The target is a TNF family profile domain-containing protein from the stable fly, Stomoxys calcitrans, possibly a single domain of it: MAAKKHWSYELIDMTFYTSNTDILEVEYEVKRISRGRYGFSGFLDFKTDLDDSVLVDVSLKRSQRREGPYRDTSMKAPNVTLSTAMNVYYKLMIMDTVAECCENAPVFKKRFETPLTKRRVIINECEMSQDGMPLIMPDGFYLLRTSFFGDNFHAYLDTLILITNE

The starting design is a 64-residue minibinder: NIKEDIANVFMAIEFLANLIIRMRKEIDDDGADEEDKEYLEVLEKKLKKFQKKLKKLMKEEKEQ

Predicted complex (target, then binder):
């Protein structure tokens, strides 16, 4: 039995940093598709194979104001291997969406196996899914940071979301 | 603010509970290797830790 979520979200902004564009490069923009619907388009370019020498950190911070201060929400996946990030978090919350709206996104039926092969993922108006998100989320601005830590690179993607309850 | 702390922990509990439910279902449906089972145990311990934290915070709120 699925319970209905009473919050809605607005995708405000996405920002990206990489210490090494020879390993990972990202460009995107956020666009309003229609009233209350927002999507992002662009590309994510993995310029080399990535394996479990890469650690992934996912954190979510909240603020009542867009400019901050942002405080941890305790919803996080601290420094997991790439395989764990893909098999647990990506598979649950991301893969079905990107399979629908992206070209060359990693898609697998049962288990992701390293390496995440070199590829250019084309993003075509992807919307965030509420799957796997809590039923109750307090109003506010949420900063979702996904970070990658490799031997010779570090990168992060920040996604800024406004949550509003009915 | 203690009310915000309670909401934050409750949100984390629901997230972890949903994630654990999904992982158990996938393990039941598709089988699991040892790495999956070990990570599930990590998540279950984290959930218990947050449940204890929530209980403590709710007691502190009543005492204010």
């Amino acid at each position: 039995m699925a319970a209905k979520k009473h919050w809605s979200y607005e995708l405000i902004d996405m920002t990206f940093y990489t210490s090494n564009t020879d390993i990972l490069e990202v460009e995107y923009e956020v666009k309003r598709i229609s009233r209350g619907r927002y999507g992002f388009s662009g590309f994510l370019d993995f310029k080399t194979d990535l394996d479990d020498s890469v650690l992934v950190d996912v954190s979510l911070k909240r603020s009542q104001r867009r400019e901050g201060p942002y405080r941890d929400t305790s919803m996080k996946a601290p420094n997991v291997t790439l395989s764990t990030a893909m098999n647990v978090y990506y598979k649950l919350m991301i893969m079905d969406t990107v399979a629908e709206c992206c070209e060359n996104a990693p898609v697998f039926k049962k288990r992701f196996e390293t390496p995440l092969t070199k590829r250019r993922v084309i993003i075509n108006e992807c919307e965030m899914s509420q799957d796997g998100m809590p039923l109750i989320m307090p109003d506010g601005f949420y900063l979702l940071r996904t970070s990658f830590f490799g031997d010779n690179f570090h990168a992060y993607l920040d996604t800024l979301i406004l949550i509003t309850n009915e | 603010n203690i009310k915000e702390d309670i909401a934050n922990v409750f949100m984390a509990i629901e997230f972890l509970a949903n994630l654990i439910i999904r992982m158990r279902k996938e393990i039941d449906d598709d089988g699991a290797d040892e790495e999956d089972k070990e990570y599930l145990e990590v998540l279950e311990k984290k959930l218990k830790k947050f449940q204890k934290k929530l209980k403590k915070l709710m007691k502190e709120e009543k005492e204010q």

The site on the target combines a helical stretch bearing Val88, Tyr89 and Leu92, a strand bearing Met75, and a largely nonpolar loop from Gly132 to Pro138. Arg71, Lys91 and Arg111 add positive charge. The binder meets this surface with two helices and their connecting loop. All structures and binding outcomes described here come from computation, not measurement. Each round edits the incumbent, the best design so far, and is judged against it.

Round 1 makes the edit Phe15Lys in the first helix, where the phenyl ring rests against target Met75, Tyr89 and Met93. The predicted effect is strongly negative. No reliable binding pose emerges, probably because a charged amine is costly to bury among methionines and an aromatic ring.

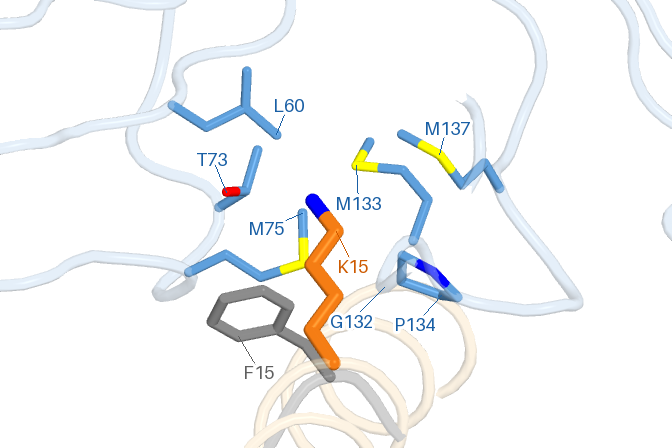
Phe15Lys, laid onto the incumbent's pose near target Met75, Pro134 and Met137, with the old side chain gray, the new one orange and target residues blue. Each close-up shows one of several predicted models, with close polar atoms joined by dashes; only those that persist from model to model count as bonds in the text.

In round 2, Arg22Ser shortens a first-helix side chain that lies against target Leu92. The predicted effect is neutral, and the incumbent stays. Serine still reaches Leu92, while small contacts come and go elsewhere, suggesting that arginine's length and charge add little at this stage.

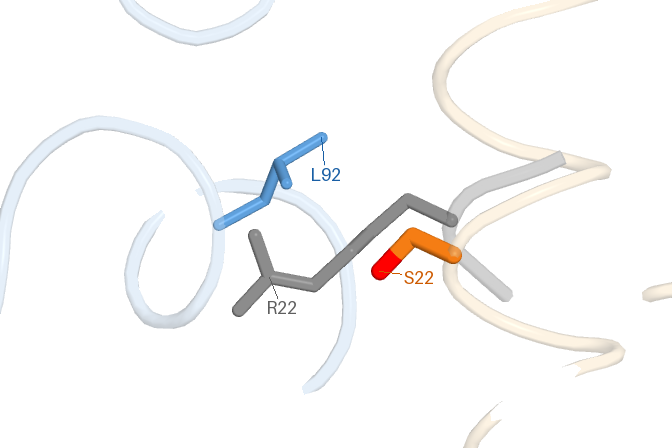
Arg22Ser beside target Leu92.

Round 3 combines Arg22Gln, Asp33Glu and Leu43Met. Besides Arg22's contact with target Leu92, these involve loop residue Asp33's salt bridge to target Arg111 and second-helix Leu43's faint contact with target Tyr89. Together they have a negative predicted effect. Gln22 keeps Leu92, Glu33 touches Arg111 without the bridge, and Met43 finds no stable partner. Binder Leu19 also loses target Val88. The broken ion pair is one plausible cost.

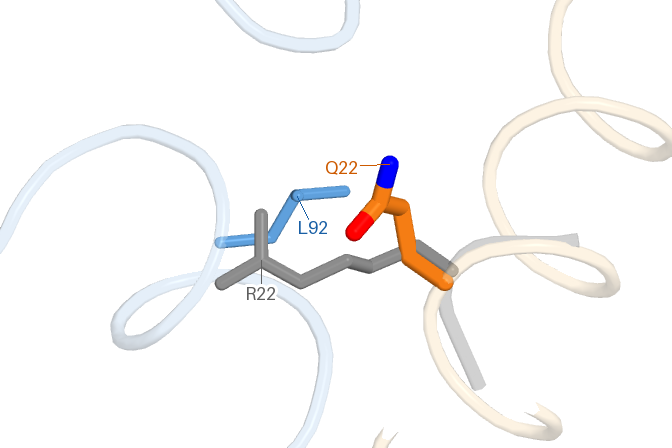
Arg22Gln with target Leu92.

Round 4 brings Ala12Gln, Phe15Thr and Tyr39Met. Ala12 touches target Ser74, and Phe15 sits against target Met75, Tyr89 and Met93. Tyr39, on the second helix, covers target Val80, Thr84, Val88 and Tyr89, hydrogen bonding to the last. The predicted effect is heavily negative, with no dependable pose. Removing two well-packed rings is the likely cause, though the edits cannot be separated.

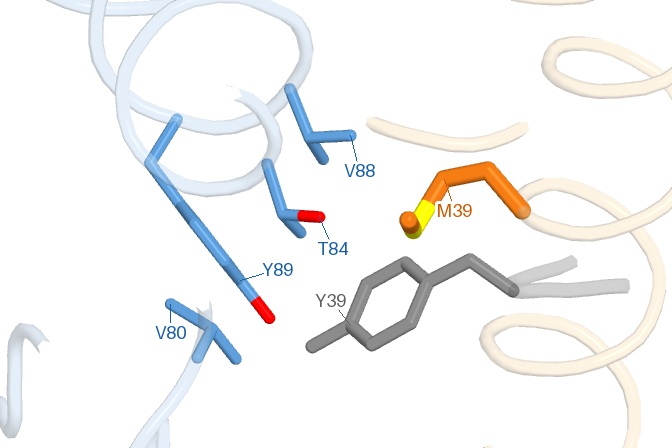
Tyr39Met with target Val80, Thr84, Val88 and Tyr89.

Asp5His, Phe10Trp and Arg22Glu follow in round 5, all on the first helix. Asp5 pairs with target Arg71, Phe10 grazes target Ile136, and Arg22 meets target Leu92. Here the predicted effect is sharply negative. The complex has no trustworthy model, so the lost salt bridge, the larger ring and the reversed charge all remain suspects.

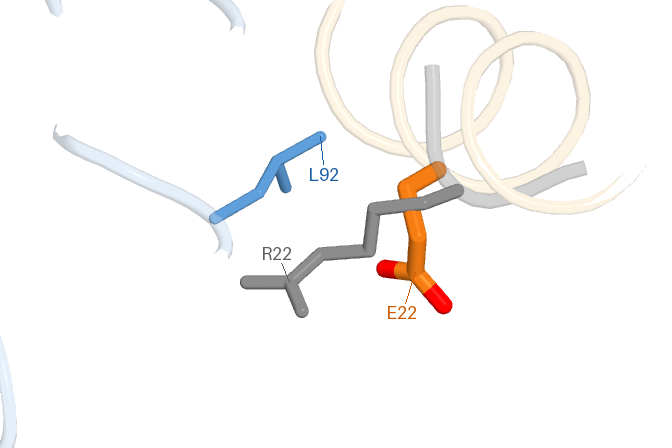
Arg22Glu next to target Leu92.

Round 6 tries Asp5Trp, Met11Phe and Glu35Gln. The two acids form salt bridges with target Arg71 and Arg111 respectively, while first-helix Met11 nestles among target Thr73, Met75, Pro134, Met137, Pro138 and Tyr142. A large negative effect is predicted, and the pose becomes uncertain. A rigid ring may fit poorly where flexible methionine lay, but two ion pairs are removed as well.

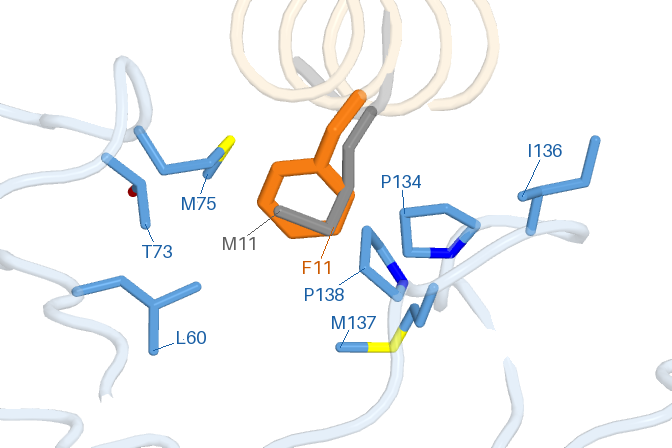
Met11Phe amid target Thr73, Met75, Pro134, Met137 and Pro138.

Round 7 introduces Glu4Asp, Asp30Tyr and Val42Tyr. Glu4 forms a salt bridge with target Arg71. Asp30, at the other end of the first helix, brushes target Lys110, and second-helix Val42 has no consistent contact. The predicted effect is strongly positive, and this design becomes the incumbent. Tyr30 lies against Lys110, whose hydrocarbon stem can suit an aromatic face. Asp4 only skims target Arg62 and Gln64, and Tyr42 skims target Pro78. These modest contacts do not explain so large a gain.

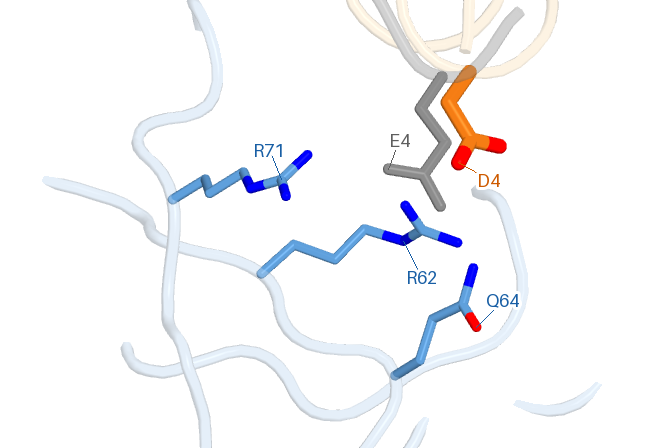
Glu4Asp with target Arg62, Gln64 and Arg71.

Round 8 applies Phe10Leu, Glu14Tyr and Glu35Leu. Phe10 lightly touches target Ile136. Glu14, on the first helix, rests on target Pro134 and Leu135 and hydrogen bonds to the latter's backbone. Glu35, on the second, now hydrogen bonds to target Thr81 and Thr84, near the like charge of target Asp52. The predicted effect is negative. Leu10 still grazes Ile136, Tyr14 covers target Met133 through Leu135 without the backbone bond, and Leu35 loses contact. Added nonpolar surface apparently fails to repay what is lost.

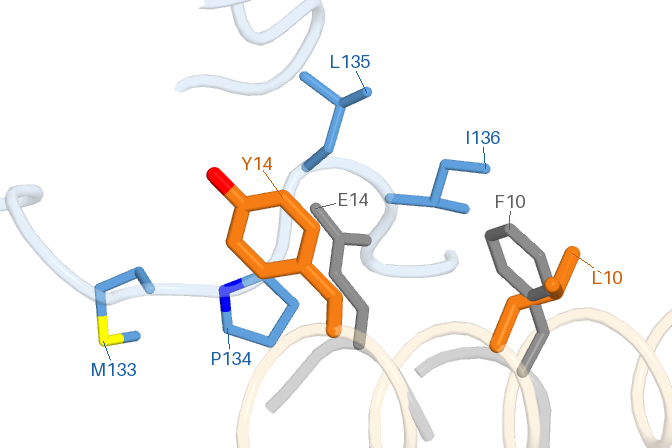
Glu14Tyr and Phe10Leu along target Met133, Pro134, Leu135 and Ile136.

Round 9 tests Glu35Ala alone, removing the group that bonds to target Thr81 and Thr84. The predicted effect is neutral, so the edit is not kept. Ala35 makes no lasting contact; binder Asn8 gains a hydrogen bond to target Ser74, and binder Asp33 loses its salt bridge. Relief from target Asp52's charge may offset the lost bonds. By inference, round 8's cost lies more at position 14 or 10.

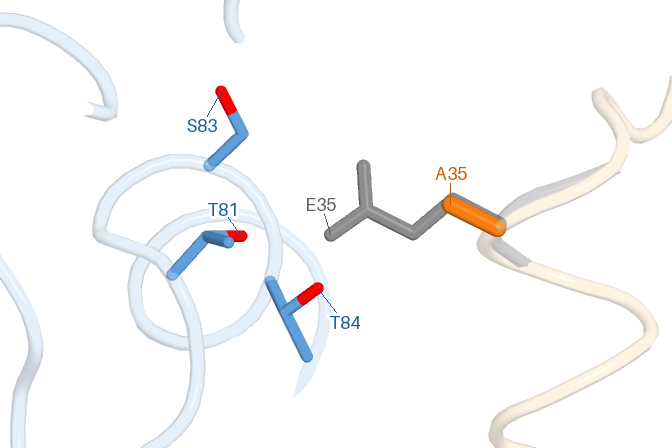
Glu35Ala near target Thr81, Ser83 and Thr84.

Round 10 joins Leu19Glu, Met23Phe and Leu43Lys. On the first helix, Leu19 contacts target Val88 and Tyr89, and Met23 contacts Val88; Leu43 just reaches Tyr89. The predicted effect is markedly negative. Phe23 keeps Val88, Glu19 and Lys43 both hydrogen bond to Tyr89, and Lys43 also bonds to target Lys76's backbone. However, binder Phe15 leaves target Tyr89 and Met93, and binder Met11 leaves target Met75. The new charges probably disrupt the nonpolar core.

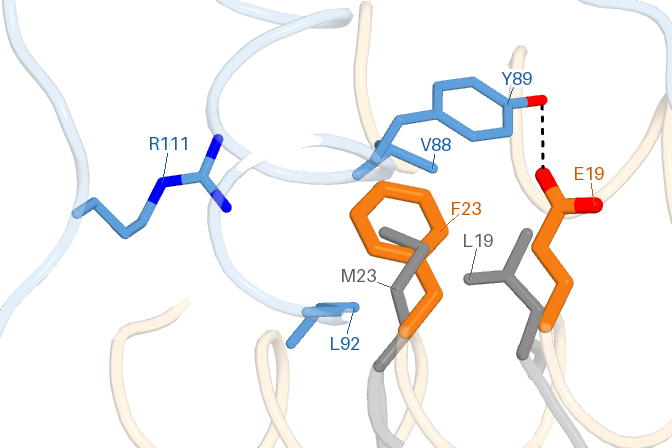
Leu19Glu and Met23Phe with target Val88, Tyr89, Leu92 and Arg111.

In round 11, Leu19Phe alone changes the side chain resting on target Val88 and Tyr89. Its predicted effect is strongly negative. The ring keeps both partners and adds target Leu92 and Met93, while binder Phe15 trades Tyr89 for target Pro134. Crowding is a possible explanation: touching more residues need not mean fitting better.

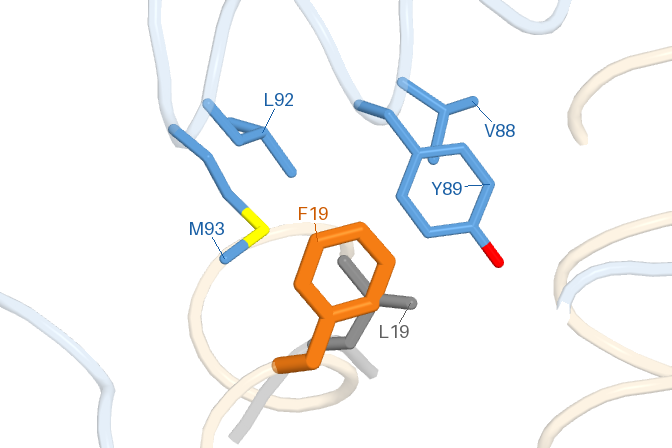
Leu19Phe with target Val88, Tyr89, Leu92 and Met93.

Round 12 puts a smaller residue against the same target pair, Val88 and Tyr89, with Leu19Val. The effect is predicted to be negative. Valine holds Tyr89 but loses Val88, although binder Arg22 picks up target Leu92. It probably underfills the space and is also less suited to a helix.

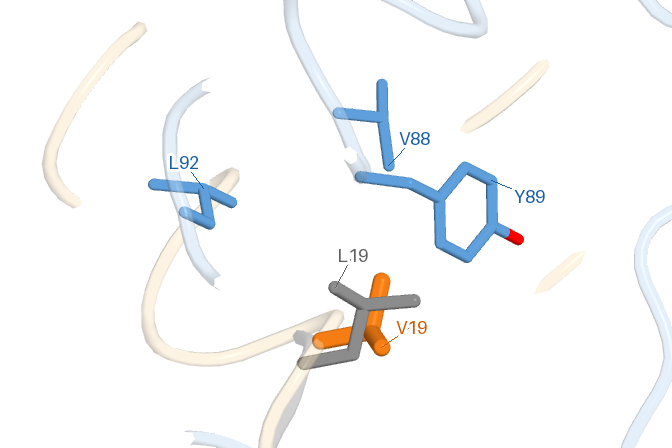
Leu19Val with target Val88, Tyr89 and Leu92.

Round 13 makes three first-helix edits: Ala12Val, Asn18Ile and Glu26Asn. Ala12 touches target Ser74, Asn18 grazes target Gly132, and Glu26 lies on target Lys91 and Leu92, forming a salt bridge with the lysine. The predicted effect is positive, giving a new incumbent. Val12 reaches target Met75, Ile18 settles on Gly132, and Asn26 keeps both neighbors, with a hydrogen bond replacing the bridge. Binder Phe15 loses target Tyr89, but binder Leu19 gains target Met93. Fuller nonpolar packing may be responsible, though no edit is isolated.

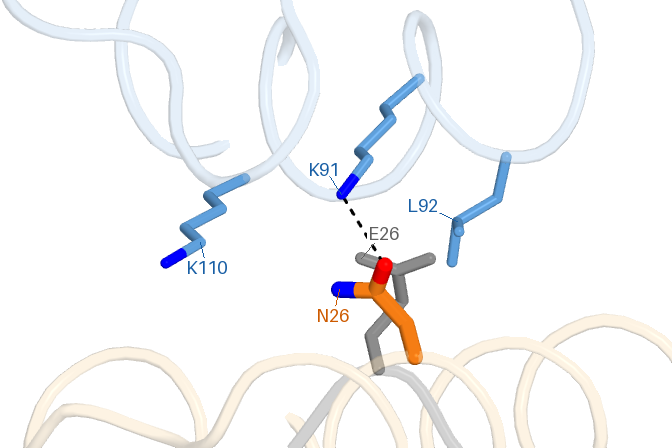
Glu26Asn with target Lys91, Leu92 and Lys110.

Round 14 is Asp36Glu, lengthening a second-helix acid paired with target Arg111. The predicted effect is positive, and the edit is carried forward. Glu36 preserves the salt bridge and also touches target Val88, plausibly thanks to its extra methylene. Binder Gly31 and Lys46 gain hydrogen bonds to target Arg111 and Ser74 respectively, while a few packing contacts lapse.

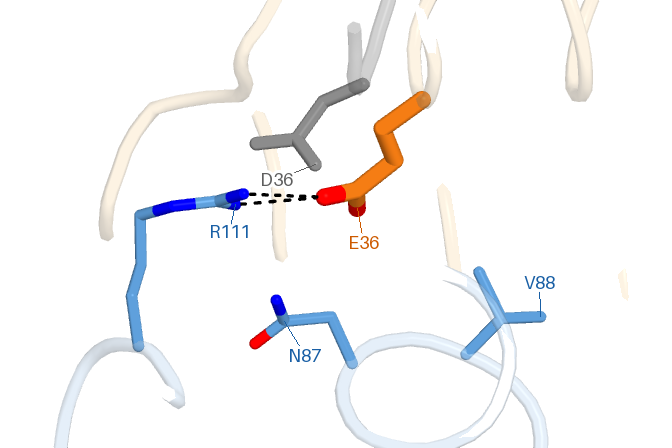
Asp36Glu with target Asn87, Val88 and Arg111.

Round 15 returns to the leucine against target Val88 and Tyr89 with Leu19Arg. This gives a negative predicted effect. Arginine only brushes target Met75 and Tyr89, and binder Asp5, Met11 and Tyr39 each lose a contact. As with the other replacements, the position seems to need leucine's particular size and nonpolar shape.

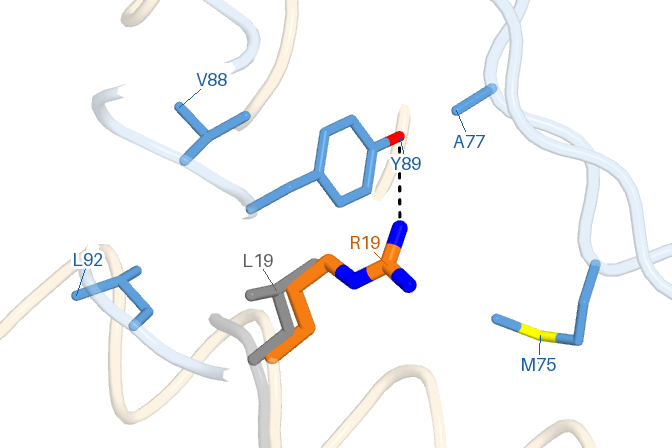
Leu19Arg among target Met75, Ala77, Val88, Tyr89 and Leu92.

Round 16 groups Glu14Asp, Phe15Arg and Leu19Asp. Glu14 now bonds to the backbone of target Leu135 and Ile136, Phe15 contacts target Met75, Tyr89 and Met93, and Leu19 contacts target Val88 and Tyr89. The predicted effect is severely negative, and no credible pose remains. Two charges in the nonpolar core are the likely cause, and the shorter acid may also miss the backbone.

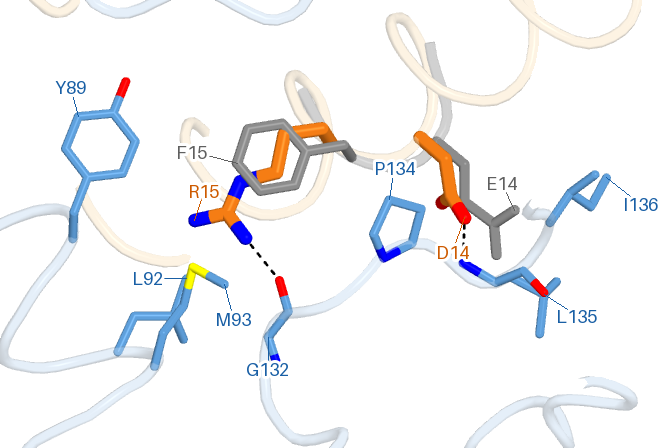
Phe15Arg and Glu14Asp near target Tyr89, Met93, Leu135 and Ile136.

The best design overall comes from round 14 and carries Glu4Asp, Ala12Val, Asn18Ile, Glu26Asn, Asp30Tyr, Asp36Glu and Val42Tyr. It is predicted to bind far better than the start, with a confidently modelled interface: NIKDDIANVFMVIEFLAILIIRMRKNIDDYGADEEEKEYLEYLEKKLKKFQKKLKKLMKEEKEQ

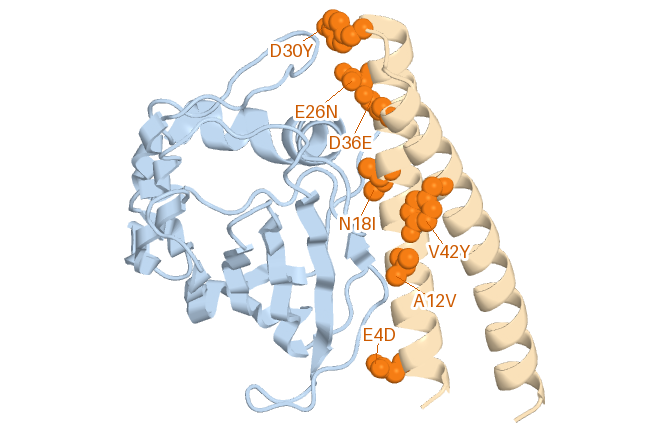
The final complex, with the target pale blue, the binder pale orange and side chains that differ from the start as orange spheres.

The predictions favor a closely fitted nonpolar core. Binder Phe15 belongs against target Met75, Tyr89 and Met93, and binder Leu19 against target Val88 and Tyr89; single edits support both. Binder Met11 and Tyr39 pack extensively and appear worth keeping, although they are changed only alongside other residues. Small or branched nonpolar side chains at binder positions 12 and 18, and tyrosines at 30 and 42, are favored as parts of groups.

Around that core, the predictions favor acids with the right reach. In the final model, binder Asp4 pairs with target Arg62 and Arg71, binder Asp5 with Arg71, and binder Asp33 and Glu36 with target Arg111, while binder Glu14 holds the target backbone at Leu135 and Ile136. Binder positions 22 and 35 tolerate a small side chain when tested, though Arg22 ultimately pairs with target Asp131. The changes to avoid are charge at binder positions 15 and 19, a larger or smaller residue in place of Leu19, and new polar contacts made at the expense of core packing.